# Side-chain swaps in a minibinder against a Mesorhizobium response regulatory domain

The target was a response regulatory domain-containing protein from Mesorhizobium.

Target sequence: MTASRILVVEDEWLVAEEHRAILEEAGFAIAGPVPSVARAKKLIESEVISAAVLDIGLGGETSAALVPLLAQRGIPFVFVSGYTASDIPQDLRHHKMLSKPVWAAALVEAVRNMLGVQPTALARHQDSGTVPTQREAR

Starting binder sequence: SEEEDELVLDILRPLYREVVAALEEAEESGSGAARPLRRLIERIRRAYDRYYRRVARYRAARQ

Backbone model:
Amino acid sequence: MTASRILVVEDEWLVAEEHRAILEEAGFAIAGPVPSVARAKKLIESEVISAAVLDIGLGGETSAALVPLLAQRGIPFVFVSGYTASDIPQDLRHHKMLSKPVWAAALVEAVRNMLGVQPTALARHQDSGTVPTQREAR
Amino acid sequence: SEEEDELVLDILRPLYREVVAALEEAEESGSGAARPLRRLIERIRRAYDRYYRRVARYRAARQ
């Protein structure tokens, strides 16, 4: 059985390598890490991606540009932000978010939840409730 | 030198991991150390980026 492949989009080499290491240690395969939306799109087109970890800020652009493609492909994802401010665009607030620096256990758990919830969750386009508070973003 | 700069990267990478773990513990306990630990993380990230770029330049010059 091949390991689930996680796309990591992060433009800071240290953070990118740390997130790769954490996820590899947890038994996942990694696509990337890549530092840009353009490179991320190429990987999504060429590899089977099970989930994605997206740094919102990519040195002058935002990874939010990837959301339509990921949604089209049915790929779950979590955002990573530099701070837990309320600067998240309103149309993105129902997505899961982790603040930097990301705890190793929180990263692994977020990815496992995306993969475990994806097969059993059926609410892909119709929201049946309000977005949970960010206080419990684990 | 490239070797010295690579040593700095090899030191900073595990240090980053340890300081992030310490920050997690400090934030869970409400410790006042959380703020200086966050600042240390920022310094490590900037230093790593600087040394990483220097090493990449040395390697490109050897090609």

All structures and outcomes were predicted rather than measured, and real binding may differ.

## 1. E24Q and I41A

In the starting binder, the first template, Glu24 on helix 1 lay against target Trp103, and Ile41 on helix 2 grazed target Pro101. Together, E24Q and I41A were predicted to weaken binding, and the template was kept. Gln24 still met Trp103, whereas Ala41 made no lasting contact. Shortening Ile41 may have removed useful packing, although this pair alone could not assign the loss.

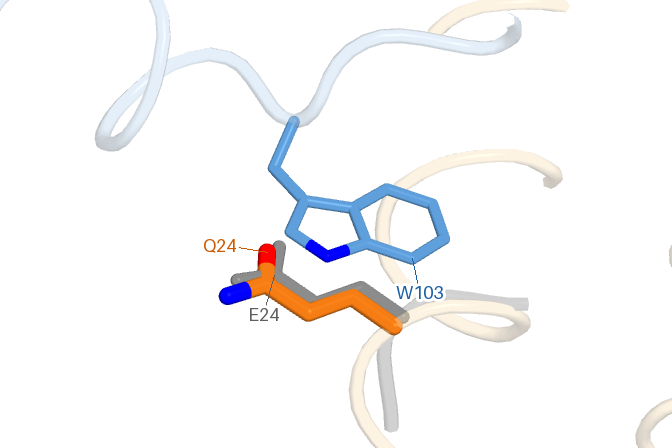
E24Q beside target Trp103, with the old side chain in gray, the new one in orange and target residues in blue. The close-ups each come from a single predicted structure, whose polar contacts are dashed; the text counts only contacts that most of the models share.

## 2. Y16F and E24F

Phenylalanine replaced both binder Tyr16, which rested on target Leu14 and Glu18, and binder Glu24, next to target Trp103. Predicted binding deteriorated sharply versus the template. No reliable complex emerged, so the loss of the tyrosine hydroxyl could not be weighed against the added bulk at position 24.

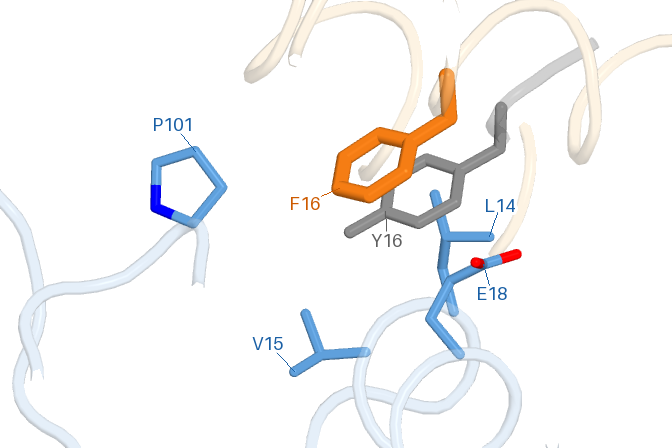
Y16F with target Leu14, Val15, Glu18 and Pro101.

## 3. V20I and Y48M

This variant enlarged binder Val20, which sat against target Pro101 and Trp103, and removed the ring of binder Tyr48, which covered target Trp13 and Leu14. It was predicted to bind far more loosely and could not be placed with confidence. Crowding at position 20 or lost aromatic packing at position 48 may have been responsible.

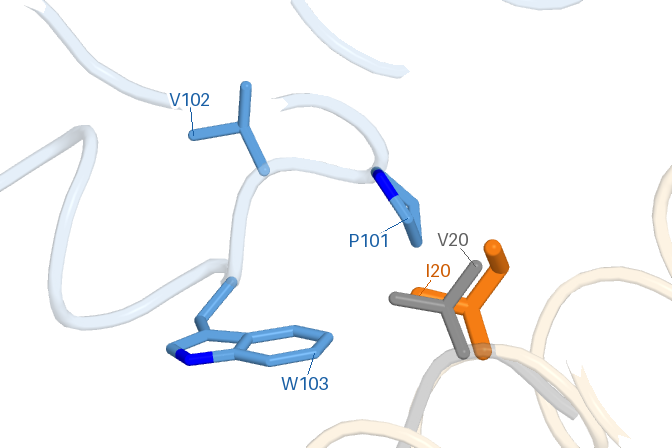
V20I, overlaid on the template's pose, with target Pro101, Val102 and Trp103.

## 4. E27V

Binder Glu27, on helix 1, leaned against target Trp103. For the E27V variant, computed affinity fell steeply relative to the template, and the binding mode became uncertain. Valine is shorter than glutamate and less suited to helices, so it may have failed to reach the indole ring or unsettled the backbone.

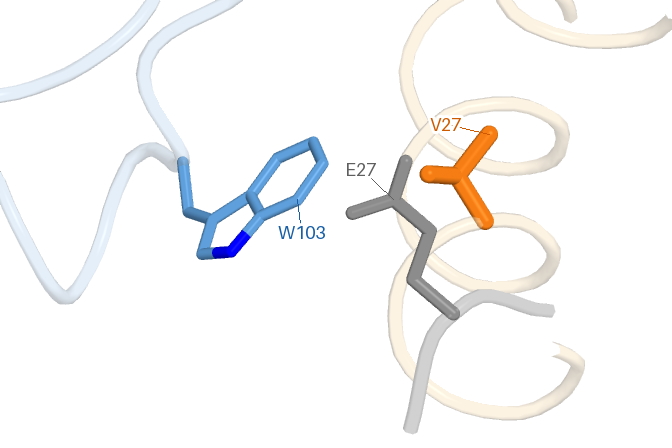
E27V, overlaid on the template's pose, with target Trp103.

## 5. Y16V and E24M

These swaps replaced binder Tyr16, which touched target Leu14 and Glu18, and binder Glu24, which touched target Trp103. They were expected to weaken binding greatly. The binder adopted a different pose, with Val16 against target Trp13 and Leu14 and Met24 lacking a stable partner. One or both original residues probably helped set the orientation of helix 1.

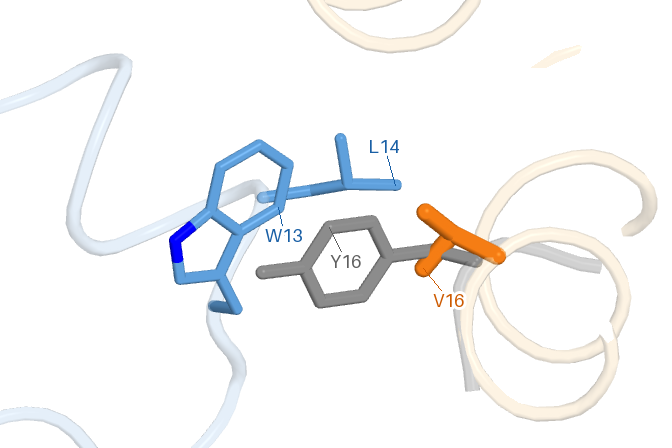
Y16V with target Trp13 and Leu14, the template overlaid on the variant's pose.

## 6. R38Q and Y48W

On helix 2, binder Arg38 only brushed target Lys100 and Pro101, while binder Tyr48 lay over target Trp13 and Leu14. With R38Q and Y48W, modelled binding deteriorated severely, leaving no dependable pose. Tryptophan may have been too large for the tyrosine's site, but its effect was not isolated.

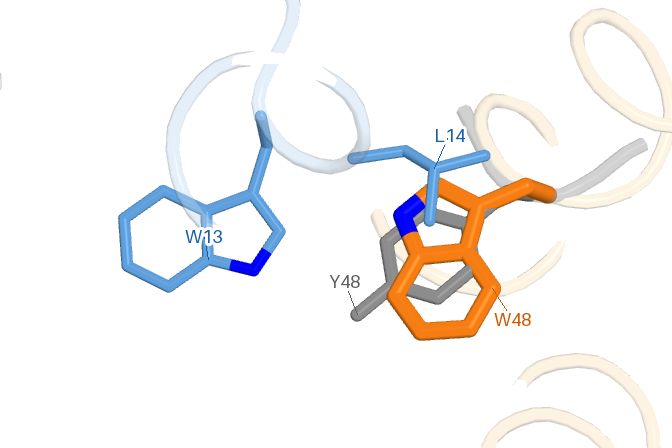
Y48W, overlaid on the template's pose, with target Trp13 and Leu14.

## 7. V20I and L23K

Binder Val20 and Leu23 shared the nonpolar surface of target Pro101 and Trp103. The variant carrying V20I and L23K was predicted to bind much more loosely, and its placement was unresolved. A lysine charge would be costly to bury here, although V20I, also present in variant 3, remained another possible cause.

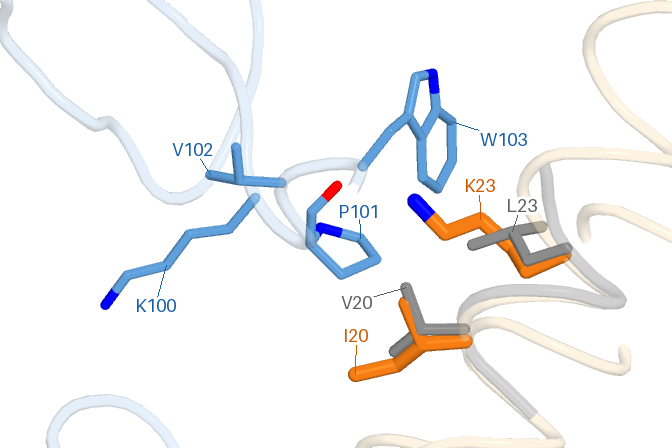
V20I and L23K, overlaid on the template's pose, with target Lys100, Pro101, Val102 and Trp103.

## 8. E24Q

Binder Glu24, against target Trp103, was swapped for its amide with no other change. Predicted affinity rose, and this variant became the template. Gln24 kept the same contact, so the gain perhaps came from setting a neutral group of similar shape beside the indole. By comparison, I41A was the likely source of the loss in variant 1.

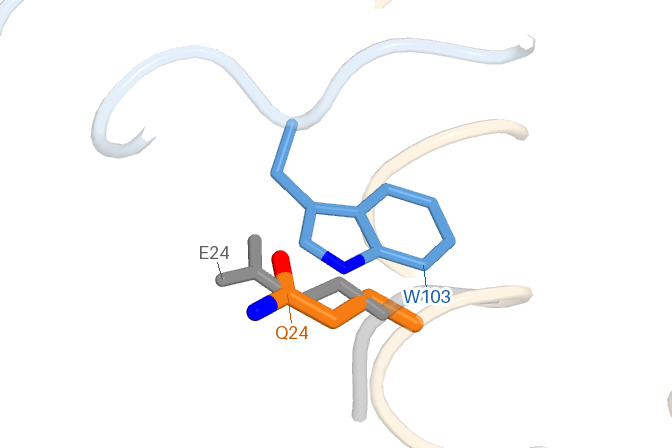
E24Q with target Trp103.

## 9. R17L

Leucine replaced binder Arg17, a helix 1 residue that lay along target Glu18 and formed salt bridges with it and target Glu25. The swap was predicted to weaken binding drastically, and no trustworthy pose remained. Leucine cannot pair with carboxylates, which probably left both glutamates without a countercharge.

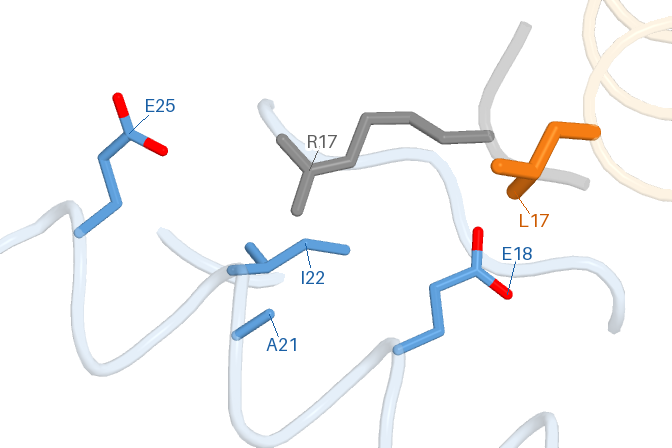
R17L with target Glu18, Ala21, Ile22 and Glu25.

## 10. R17Y

Binder Arg17, the partner of target Glu18 and Glu25, was next swapped for tyrosine. Computed binding deteriorated greatly versus the template, and the complex was poorly defined. A hydroxyl on a rigid ring apparently could not stand in for a flexible, positively charged side chain.

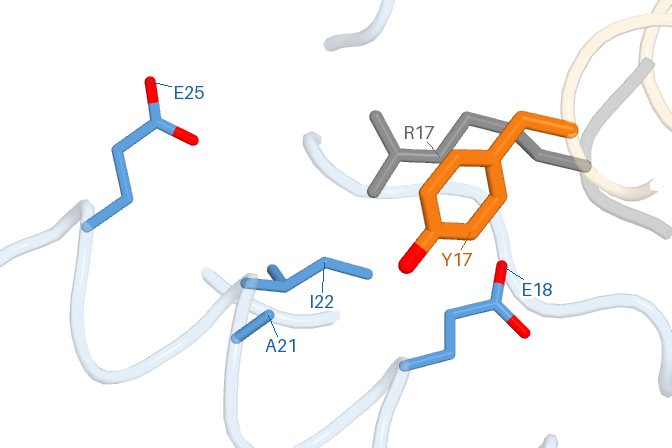
R17Y with target Glu18, Ala21, Ile22 and Glu25.

## 11. R17S and Y52V

This variant shortened binder Arg17, which bridged target Glu18 and Glu25, and binder Tyr52, which rested on target Trp13. It was predicted to bind more loosely than the template. Both salt bridges disappeared, but Ser17 hydrogen-bonded to Glu18 and Val52 still reached Trp13. That polar contact may explain why the loss was milder than with leucine or tyrosine, although Y52V could also have contributed.

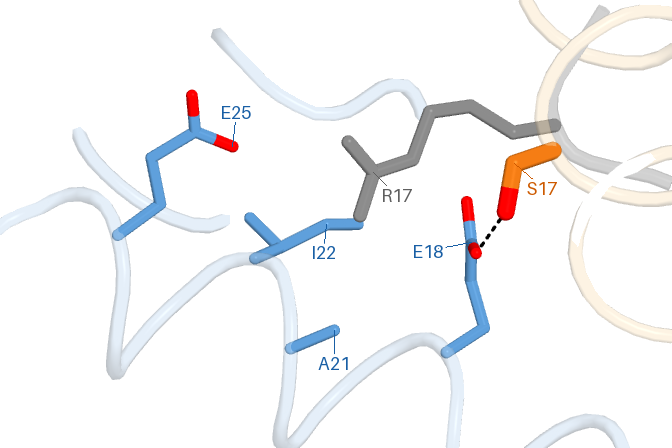
R17S with target Glu18, Ala21, Ile22 and Glu25.

## 12. Y16R and L23S

Binder Tyr16 contacted target Leu14 and Glu18, and binder Leu23 contacted target Pro101 and Trp103. For the variant with Y16R and L23S, expected affinity fell far below that of the template. No convincing pose was found. Both swaps made packing residues more polar, plausibly eroding the hydrophobic face of helix 1.

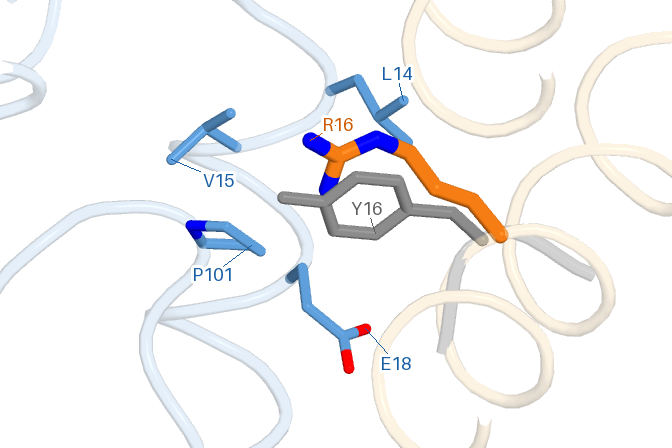
Y16R, overlaid on the template's pose, with target Leu14, Val15, Glu18 and Pro101.

## 13. Y52I and A56L

Binder Tyr52 touched target Trp13, while binder Ala56, a turn further along helix 2, had no consistent contact. Y52I and A56L were predicted to strengthen binding, and both entered the template. Ile52 and Leu56 each pressed against Trp13. The wider nonpolar cover for this ring was a likely reason, though neither swap was tested alone.

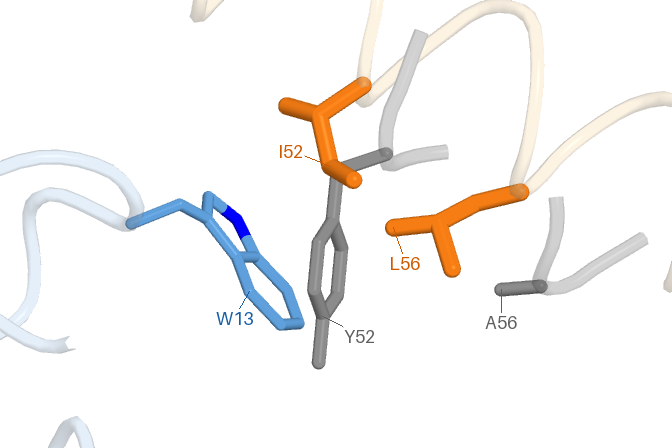
Y52I and A56L with target Trp13.

## 14. R17F

Phenylalanine took the place of binder Arg17, still paired with target Glu18 and Glu25. Predicted binding deteriorated sharply, and the binder could not be positioned reliably. As with leucine and tyrosine, a bulky uncharged group seemed ill suited to this acidic patch.

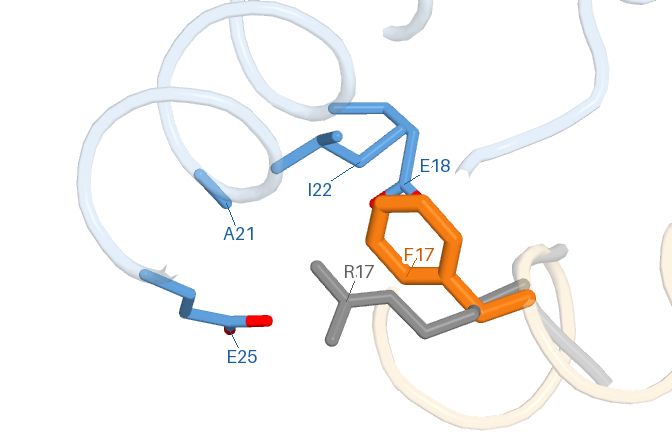
R17F, overlaid on the template's pose, with target Glu18, Ala21, Ile22 and Glu25.

## 15. R43E and I52M

Binder Arg43 had no regular partner on the target, and binder Ile52 lay against target Trp13. With R43E and I52M, the binder was predicted to bind more tightly, and it became the template. Met52 stayed on Trp13 and Glu43 gained no contact, so the contacts did not explain the improvement. Flexible methionine may have fitted the ring better, or the charge reversal may have acted indirectly.

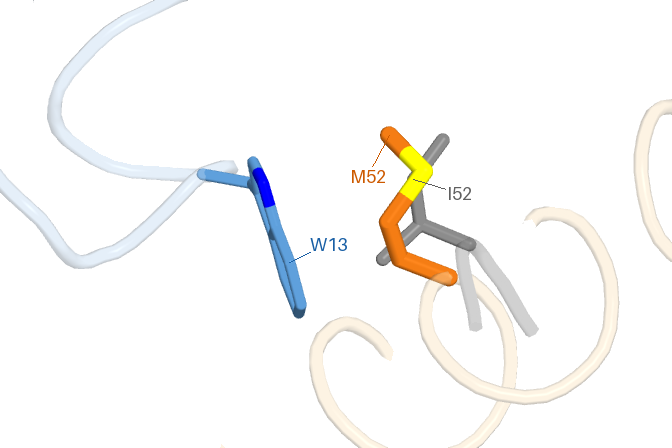
I52M with target Trp13.

## 16. L23H and R45V

Binder Leu23 met target Pro101 and Trp103, and binder Arg45 formed a salt bridge with target Glu12. For the variant with L23H and R45V, modelled affinity fell relative to the template. His23 kept only Pro101, and Val45 touched target Glu12 and Val15 without a charge pair. Binder Val20 and Glu27 also left Trp103, while binder Leu9, Leu12 and Arg13 gained contacts with target Glu17, Leu14 and Glu18, respectively. These additions apparently did not repay the loss of the tryptophan packing and the salt bridge.

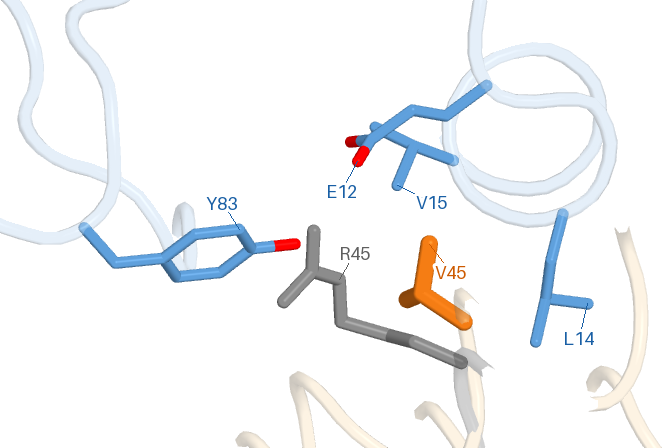
R45V with target Glu12, Leu14, Val15 and Tyr83.

## 17. Q24V and I41F

Binder Gln24 rested on target Trp103, and binder Ile41 scarcely reached target Pro101. Q24V and I41F were predicted to weaken binding greatly, and the template was kept. Val24 retained Trp103, and Phe41 settled against target Lys100 and Pro101. However, binder Leu23 and Glu27 lost Trp103, and binder Arg17 lost its bridge to target Glu25. The larger ring may have pushed helix 1 away, although Q24V could have shared the responsibility.

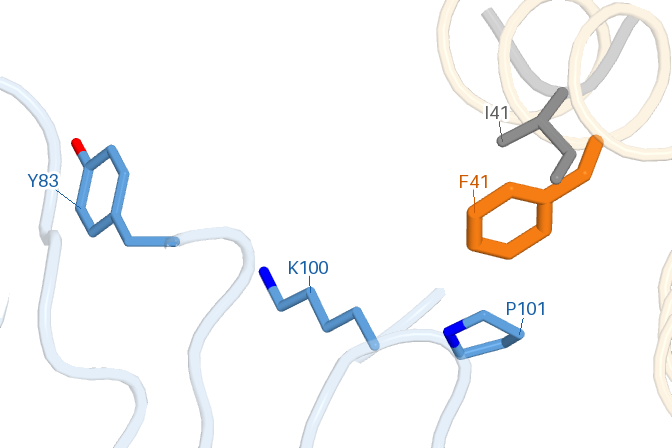
I41F with target Tyr83, Lys100 and Pro101.

## The resulting design and what the target favored

The best design was variant 15, which carried E24Q, R43E, Y52M and A56L relative to the starting binder and was predicted to bind far better.

Final binder sequence: SEEEDELVLDILRPLYREVVAALQEAEESGSGAARPLRRLIEEIRRAYDRYMRRVLRYRAARQ

Its confidently modelled interface preserved the original packing and salt bridges. In addition, binder Arg53 and Leu56 lay against target Trp13, and binder Arg13, already touching target Leu14, formed a salt bridge with target Glu18.

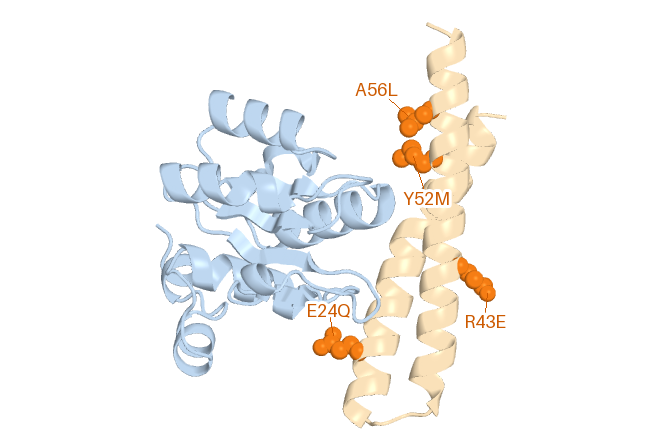
The final complex, with the target in pale blue, the binder in pale orange and side chains that differ from the start as orange spheres.

The predictions favored a binder that covered both target tryptophans at this site and matched the nearby glutamates with arginines. Around target Pro101 and Trp103, this meant aliphatic Val20 and Leu23 beside the longer, polar Gln24 and Glu27. Around target Trp13 and Leu14, it meant aromatic Tyr16 and Tyr48, extended by nonpolar Met52 and Leu56. Binder Arg13, Arg17 and Arg45 supplied the countercharges, with the clearest evidence for Arg17.

The predictions disfavored bulky uncharged residues at binder position 17, valine at 27 and alanine at 41. Every variant altering binder position 16, 20, 23 or 48, or making 24 hydrophobic, also lost predicted affinity, though always with two swaps present. Added packing was favored where it extended the cover of target Trp13, but not where it came at the expense of target Trp103 and the salt bridges.